Substitutions in a nanobody against a Burkholderiales SGNH esterase domain protein

The target is an SGNH hydrolase-type esterase domain-containing protein from Burkholderiales.

Target sequence: MFSMKTALAALALLAASLAAQAQAQAPVTAPAPAASFDPVVSSADYLAARVRWHRELEAFARADQDGLPPPGGVVFVGSSTVRMWTRLSQDFAGVPGIVNRGFGGSTLADCSLFAHDLVVRYRPRQVIVYAGDNDLAEGRTPLQVLDAFVRFANVVRNELPDARISFVSVKPSPSREHLMPLIRETNHMVSAYLNRLPNSEYIDIFTPMLGADGKPRPELFRGDRLHMTDEGYRLWQSVIASHLVPAH

Starting nanobody, numbered sequentially along the chain: EVQLVESGGGLVQPGGSLTLSCAASGFTFRLFAMAWYRQAPGKKRELVAGIFTAGDIYYADSVKGRFTISRDNAKNSVYLQMNSLRAEDTAVYYCAALRQEDEETWTVKTYWGQGTLVTVSS

Structure prediction before any mutation:
């Protein structure tokens, strides 16, 4: 005989089971270590990357010997798009403590491996990272790019618990149009991860870089169809400005 | 011709010590980062320790405090002092020399030695 108490107990067990299922399937705030997917994060990858980027890393070390940036700034880290933003400090002149640590054609995996050297060292209030398109160009999958970003974010969060982590979307470079489905997937996956990471954000420069035809706006890119013009950087400046964390 | 020749491998009891040496020739040694890698049967090759041209050093977590890497640019040699050896340190140990190439491609030139066997067993 089915009683009201038996029905309520069954509903409570079902609700607890669904909650357990939802909690078991809840997005992982700290995803499983990427080591299960990619040996690239091993000690061997760090040494190879240190050798690959030797000149760039030494240049940063020399600049620091001449004047270590004060703590509490905003560090931009990433690939050549960050490195080539030569007017970065001028473009954000009202924001104290802007630091450019962009290097070559670096990958998000490289940024992850050097997070201590390029970010934690400066103890910023915010880190803005742009990388991932070179990872895809080298044949990494969107999941591997996400795993590299998660490793980067874990280093930053562990060492700098109060720093804001901002990811700048992978841009729609015309020379990499063949990667567009992977770029879109990568941006989507990182955005979804950041929705669950405290004190973090996804900065969408991808959408405004598309024309009405859904293709990259050509005036934003130089003749190599990869690196940006001054117009491209002005667009980035206008999008990123509202995301910069004020001092204090 | 580039050569990296490892020596000093052998059989040692757990808790024992060995010193590995790698003699290099055929390239400008001081311009290369030097490293020791190891490969246990059925496993991927892994970095053990590296020493860069400026002298800064990297150790894998599994060997920190037990292994010491050093280099002698005058003798074109790199060394790995291995102390407090464990069964899991059993592997073929490889010397490697790595350099950023002069091209703006950010590629890495790597030379490998033939390897020397270290067996840690009672």
């Amino acid at each position: 005989m089915f009683s009201m108490k038996t029905a309520l107990a069954a509903l409570a067990l079902l609700a607890a089971s669904l909650a357990a299922q939802a909690q078991a399937q809840a997005p992982v705030t700290a995803p499983a270590p990427a080591a299960s997917f990619d040996p690239v994060v091993s000690s061997a990858d760090y040494l190879a990357a240190r050798v690959r980027w030797h000149r760039e890393l030494e240049a940063f070390a020399r600049a620091d010997q001449d004047g270590l940036p004060p703590p509490g700034g905003v560090v931009f880290v990433g690939s050549s798009t960050v490195r080539m933003w030569t007017r970065l400090s001028q473009d954000f002149a009202g924001v104290p403590g802007i630091v450019n640590r962009g290097f070559g054609g670096s990958t998000l995996a490289d940024c992850s491996l050097f997070a201590h050297d390029l970010v934690v060292r400066y103890r910023p209030r915010q880190v803005i990272v742009y990388a991932g398109d070179n990872d895809l160009a080298e044949g990494r999958t969107p999941l591997q790019v996400l795993d590299a970003f998660v490793r980067f974010a874990n280093v930053v969060r562990n060492e700098l618990p109060d720093a804001r982590i901002s990811f700048v979307s992978v841009k729609p470079s015309p020379s990499r149009e063949h990667l567009m489905p992977l770029i879109r997937e990568t941006n989507h996956m990182v955005s979804a991860y950041l929705n669950r990471l405290p004190n973090s954000e996804y900065i969408d420069i991808f959408t405004p870089m598309l024309g009405a035809d859904g293709k990259p706006r050509p005036e934003l890119f130089r003749g190599d169809r990869l690196h940006m013009t001054d117009e491209g950087y002005r667009l980035w400046q206008s999008v990123i400005a509202s995301h910069l964390v004020p001092a204090h | 011709e580039v050569q990296l020749v490892e020596s000093g491998g052998g059989l040692v009891q757990p808790g024992g010590s060995l010193t590995l040496s790698c003699a290099a020739s055929g390239f400008t040694f001081r311009l290369f980062a030097m490293a020791w890698y190891r490969q246990a049967p059925g496993k991927k090759r892994e970095l053990v320790a590296g020493i860069f041209t400026a002298g800064d050093i990297y150790y894998a977590d599994s060997v920190k405090g037990r292994f010491t890497i050093s280099r002698d640019n005058a003798k074109n040699s790199v060394y790995l002092q291995m102390n407090s050896l464990r069964a899991e340190d059993t592997a073929v140990y490889y010397c490697a020399a790595l350099r950023q190439e002069d091209e703006e491609t950010w590629t890495v030139k790597t030379y490998w030695g033939q390897g020397t066997l270290v067996t840690v067993s009672s």

All structures and binding outcomes here are computed, and none has been measured.

The first mutant, D56L in CDR2, is inferior by the score to the starting design. The aspartate forms a salt bridge with target R50, and with leucine in its place the nanobody cannot be positioned reliably. Leucine has a similar shape but no charge, so the ion pair probably helps anchor this loop. D56 stays.

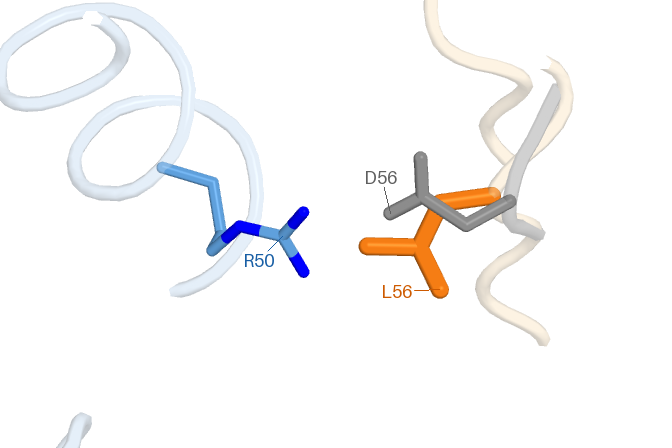
D56L on the earlier pose beside target R50, with the old side chain gray, the new one orange and the target blue. Only one of the repeated predictions is pictured each time, with dashes for its possible hydrogen bonds; only those that persist from model to model count as bonds in the text.

W106R, in CDR3, is superior by the score and becomes the best design so far. The tryptophan lies against target R52, W53 and G104 and hydrogen-bonds to R52 and E56. In a different pose, the arginine still packs against target R52 and W53, hydrogen-bonds to the R52 backbone and forms a salt bridge with E56. Its long stem plausibly replaces some of the ring's packing while its charged tip complements the glutamate.

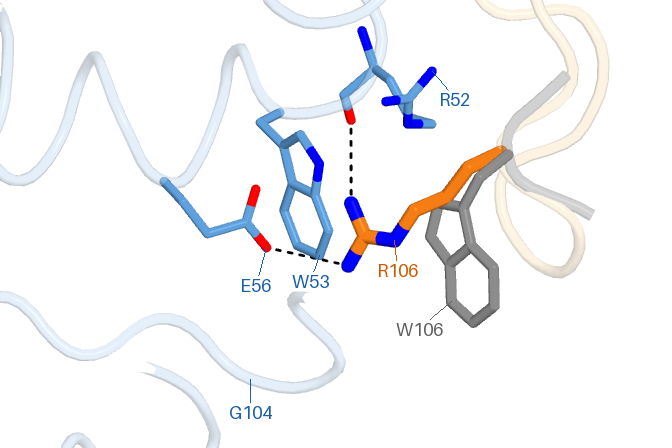
W106R with target R52, W53, E56 and G104, the old binder overlaid on the new pose.

Adding F52L and Y58V in CDR2 gives a superior mutant, and both are carried forward. The pose changes, but leucine meets the same target residues as phenylalanine, L47 and R50. Valine touches target S43 and Y46, where the tyrosine in the preceding design reaches only Y46. Smaller side chains may let CDR2 settle more comfortably against the helix, though neither substitution can be credited separately.

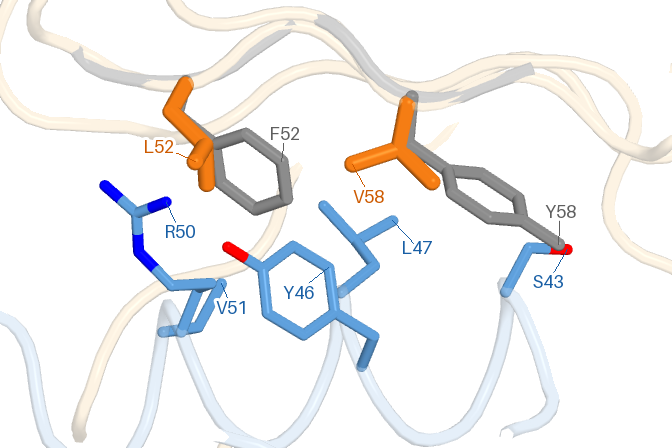
F52L and Y58V in the new pose, with target S43, Y46, L47, R50 and V51.

By the score, L52Y is far inferior to the best design so far. The tyrosine retains the leucine's contacts with target L47 and R50 and adds V51 and H54, with the nanobody in a different pose. Touching more of the target is evidently not enough. A large ring with a polar tip may be hard to fit here without displacing the rest of the interface.

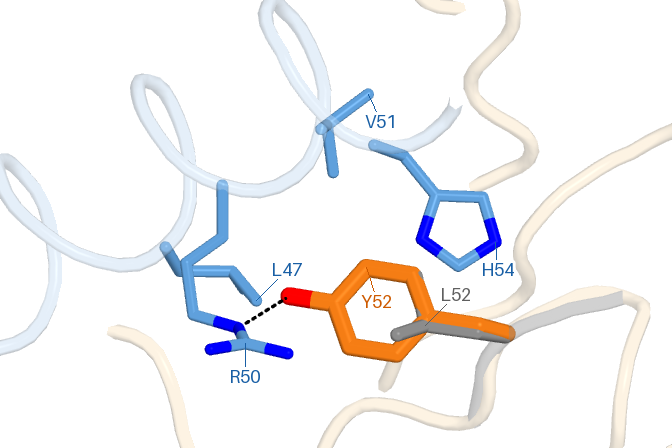
L52Y in the new pose, with target L47, R50, V51 and H54.

The pair L52I and Q100E is inferior, so L52 and Q100 remain. The nanobody again sits differently, and isoleucine gives up target L47 while keeping R50 and picking up V51 and H54. Q100 only grazes target V51, R52 and R55, and the glutamate grazes V51 and R52 without forming a salt bridge. Either the branching of isoleucine near the backbone or the unpaired new charge could be responsible.

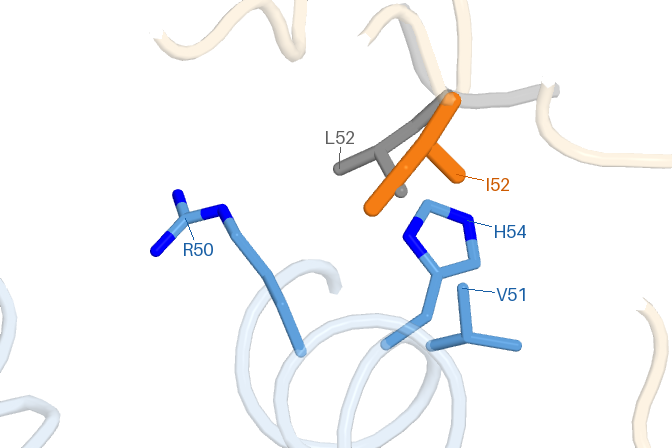
L52I in the new pose, with target R50, V51 and H54.

R106E is far inferior by the score and is dropped. The arginine packs against target R52 and W53 and pairs with E56, whereas the glutamate mutant has no dependable pose to inspect. The likely explanation is that the substitution removes the salt bridge and puts a negative charge beside the target's own carboxylate.

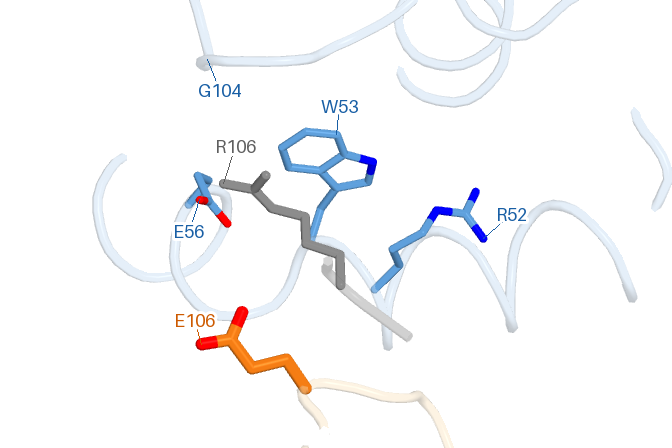
R106E on the earlier pose, with target R52, W53, E56 and G104.

At the same position, R106Y is about level with the best design so far. The salt bridge goes, but the ring rests against target R52, W53, E56 and G104. As the pose shifts, binder Q100 gains packing against target R52 and hydrogen bonds to the side chain and backbone of R55. These contacts may compensate for the ion pair, so a positive charge does not seem essential here. R106 is retained.

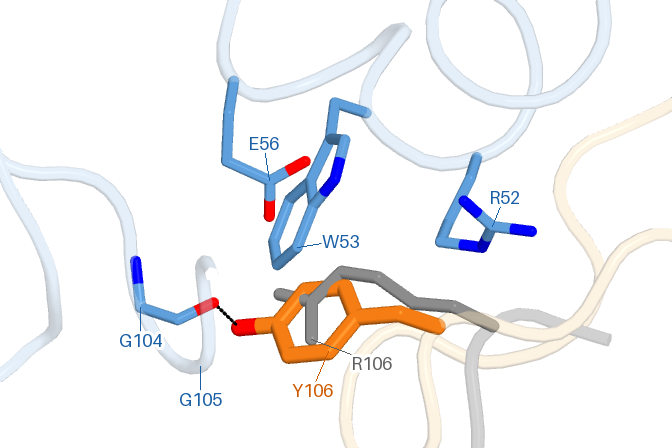
R106Y with target R52, W53, E56, G104 and G105.

A54S in CDR2 with R99V in CDR3 is superior by the score, making this mutant the best design so far. The alanine has no consistent target contact, and the serine only brushes target R50. Binder residue 99 skims target V51 whether it is arginine or valine. The pose shifts, but these marginal contacts do not explain the gain or show which substitution supplies it.

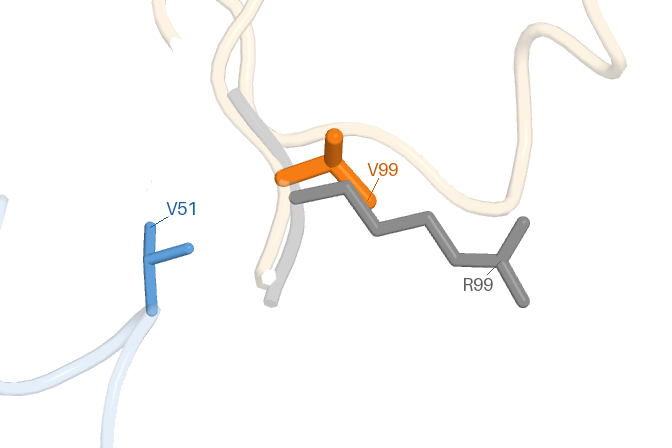
R99V beside target V51.

Combining L52W with V108T yields a far inferior mutant. In a shifted pose, tryptophan adds target Y46 to the leucine's partners, L47 and R50. Binder V108 packs against target V51 and R52, while threonine keeps only V51. The indole may crowd the helix, and threonine puts a hydroxyl where a methyl group suits a nonpolar contact. Either could be costly, and neither is kept.

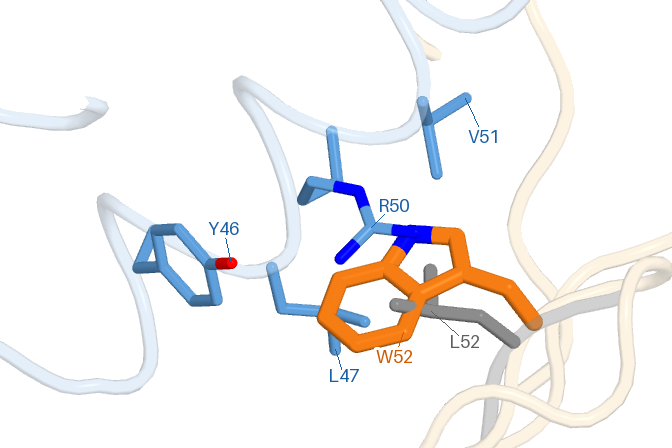
L52W with target Y46, L47, R50 and V51.

E103D with V108Y, both in CDR3, is also far inferior by the score. In the best design so far, E103 lies along target R55 and forms a salt bridge with it, while V108 sits against target V51 and R52. The mutant cannot be placed with confidence. Aspartate keeps the charge but may fall short of the arginine, and tyrosine may be too large for the valine's site.

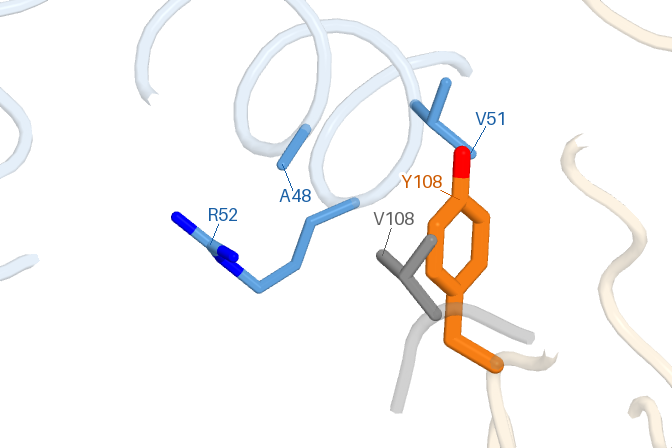
V108Y on the earlier pose, with target A48, V51 and R52.

The mutant carrying L52R and E103I is far inferior, and it too lacks a trustworthy pose. Arginine would bring a positive charge to where leucine packs against target L47 and R50, and isoleucine cannot reproduce the glutamate's salt bridge with target R55. Both make the binder more positive opposite an arginine-rich helix, a plausible penalty, although their effects cannot be separated.

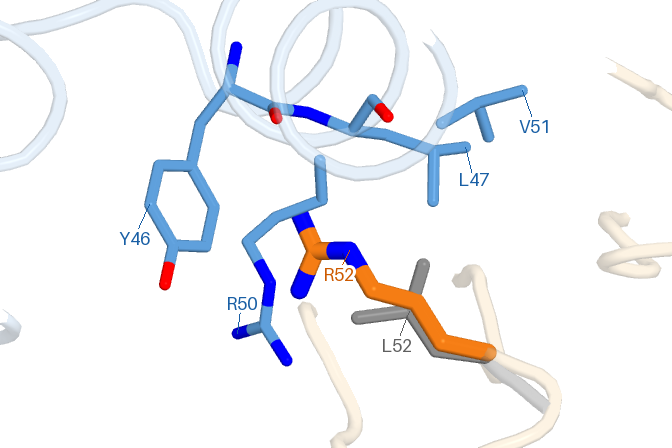
L52R on the earlier pose, with target Y46, L47, R50 and V51.

T53H, in CDR2, leaves the score essentially unchanged. Threonine makes glancing contact with target E58, whereas histidine leans on target H54 in a shifted pose. The new packing brings no clear advantage, which suggests that this position has some latitude and contributes little. T53 stays.

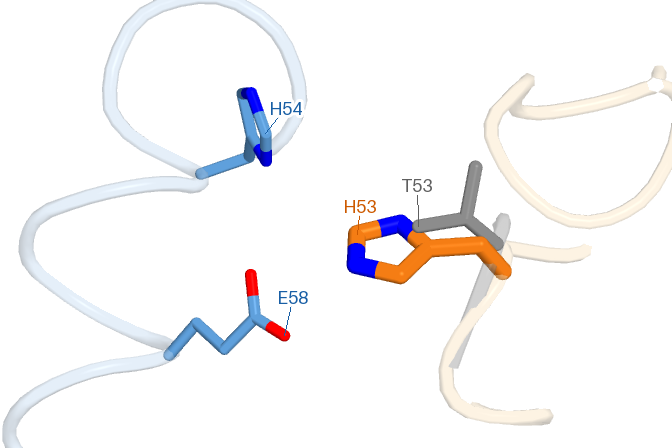
T53H with target H54 and E58.

V58H together with V99R, which restores the starting arginine, is far inferior by the score. The pose shifts, and histidine holds on to target Y46 but loses the valine's contact with S43. Binder residue 99 remains at the fringe of target V51. A polar ring may suit position 58 less well than valine does, but the reversion also undoes part of an earlier favorable pair, so histidine cannot take the blame alone.

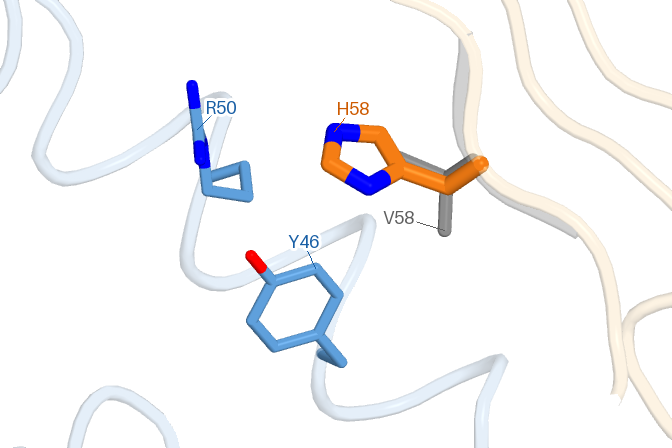
V58H in the new pose, with target Y46 and R50.

G50F, in CDR2, is inferior to the best design so far. Glycine scarcely reaches target L47, while phenylalanine packs against both Y46 and L47. The pose shifts and binder V58 trades target S43 for F37. Meanwhile the binder's own framework L47 loses target A44, and binder L52 loses target L47. The ring seems to make its contacts at the expense of its neighbors, and G50 is kept.

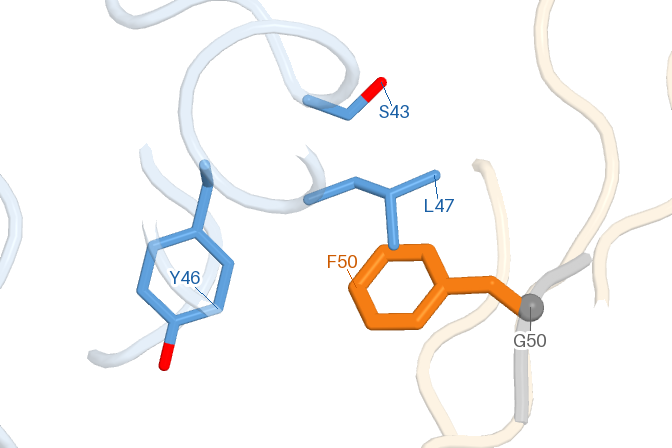
G50F in the new pose, with target S43, Y46 and L47.

With V99K and Q100V, the score is about the same, and neither is adopted. Lysine, like valine before it, hardly touches target V51. At binder position 100, valine loses the glutamine's hydrogen bond to the target R52 backbone but packs against V51 and R52 as well as H54. The shifted pose also lets binder T53 hydrogen-bond to target E58, so gains and losses may roughly cancel.

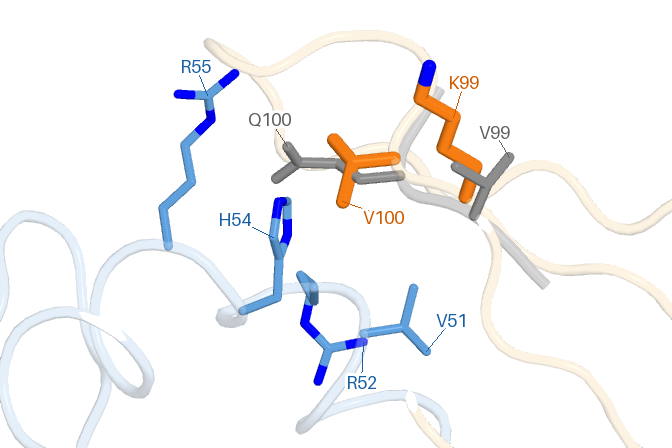
Q100V and V99K with target V51, R52, H54 and R55.

G50A with V108Y is far inferior by the score. The nanobody adopts a different pose, with alanine against target V51 in place of the glycine's faint contact with L47. Tyrosine leaves the valine's site on target V51 and R52, and instead packs against and hydrogen-bonds to R55. Both mutants containing V108Y fare badly, which points to limited room at that site, though each carries a second substitution.

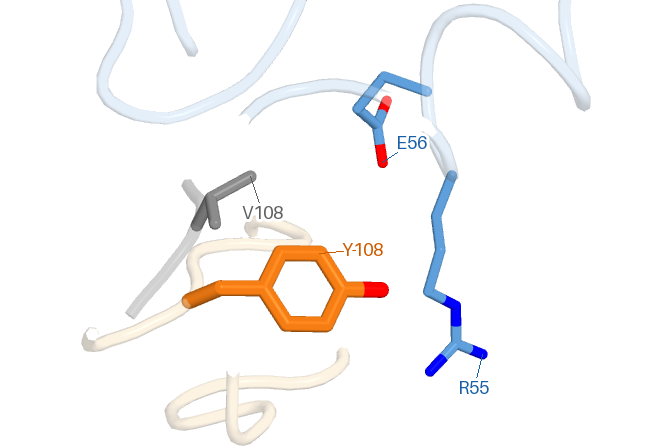
V108Y in the new pose, with target R55 and E56.

The best design overall carries F52L, A54S, Y58V, R99V and W106R. It is far superior to the start by the score, and its interface is predicted with moderate confidence.

Final sequence: EVQLVESGGGLVQPGGSLTLSCAASGFTFRLFAMAWYRQAPGKKRELVAGILTSGDIVYADSVKGRFTISRDNAKNSVYLQMNSLRAEDTAVYYCAALVQEDEETRTVKTYWGQGTLVTVSS

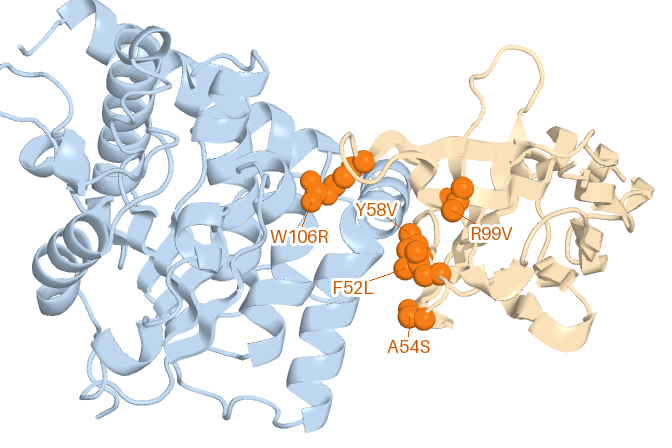
The final complex, with the target pale blue, the binder pale orange and side chains that differ from the start as orange spheres.

The predictions favor a binder that covers the target's helical stretch from S43 to E58 with compact nonpolar side chains and matches its charges. Binder L47 lies on target S43, A44 and L47, binder V58 on target S43 and Y46, and binder L52 on target L47 and R50. Binder L98 and V108 both meet target V51, with V108 also against target R52. Leucine at 52 and valine at 58 and 108 are the preferred residues among those tried, although most of that evidence comes from paired substitutions.

Around this packing, the favored design pairs binder D56 with target R50, binder E103 with target R55 and binder R106 with target E56, while binder Q100 hydrogen-bonds to the target R52 backbone. The binder has some freedom: tyrosine at 106, histidine at 53, and lysine at 99 together with valine at 100 are each predicted to do about as well as what they replace.

The predictions argue against removing the acid at binder position 56, placing one at 106, or introducing a bulky ring at 50 or 52. Less directly, they disfavor a positive charge at 52, a shorter or uncharged residue at 103, and a larger or more polar one at 108. They favor side chains that fit without unseating their neighbors over those that simply reach more of the target.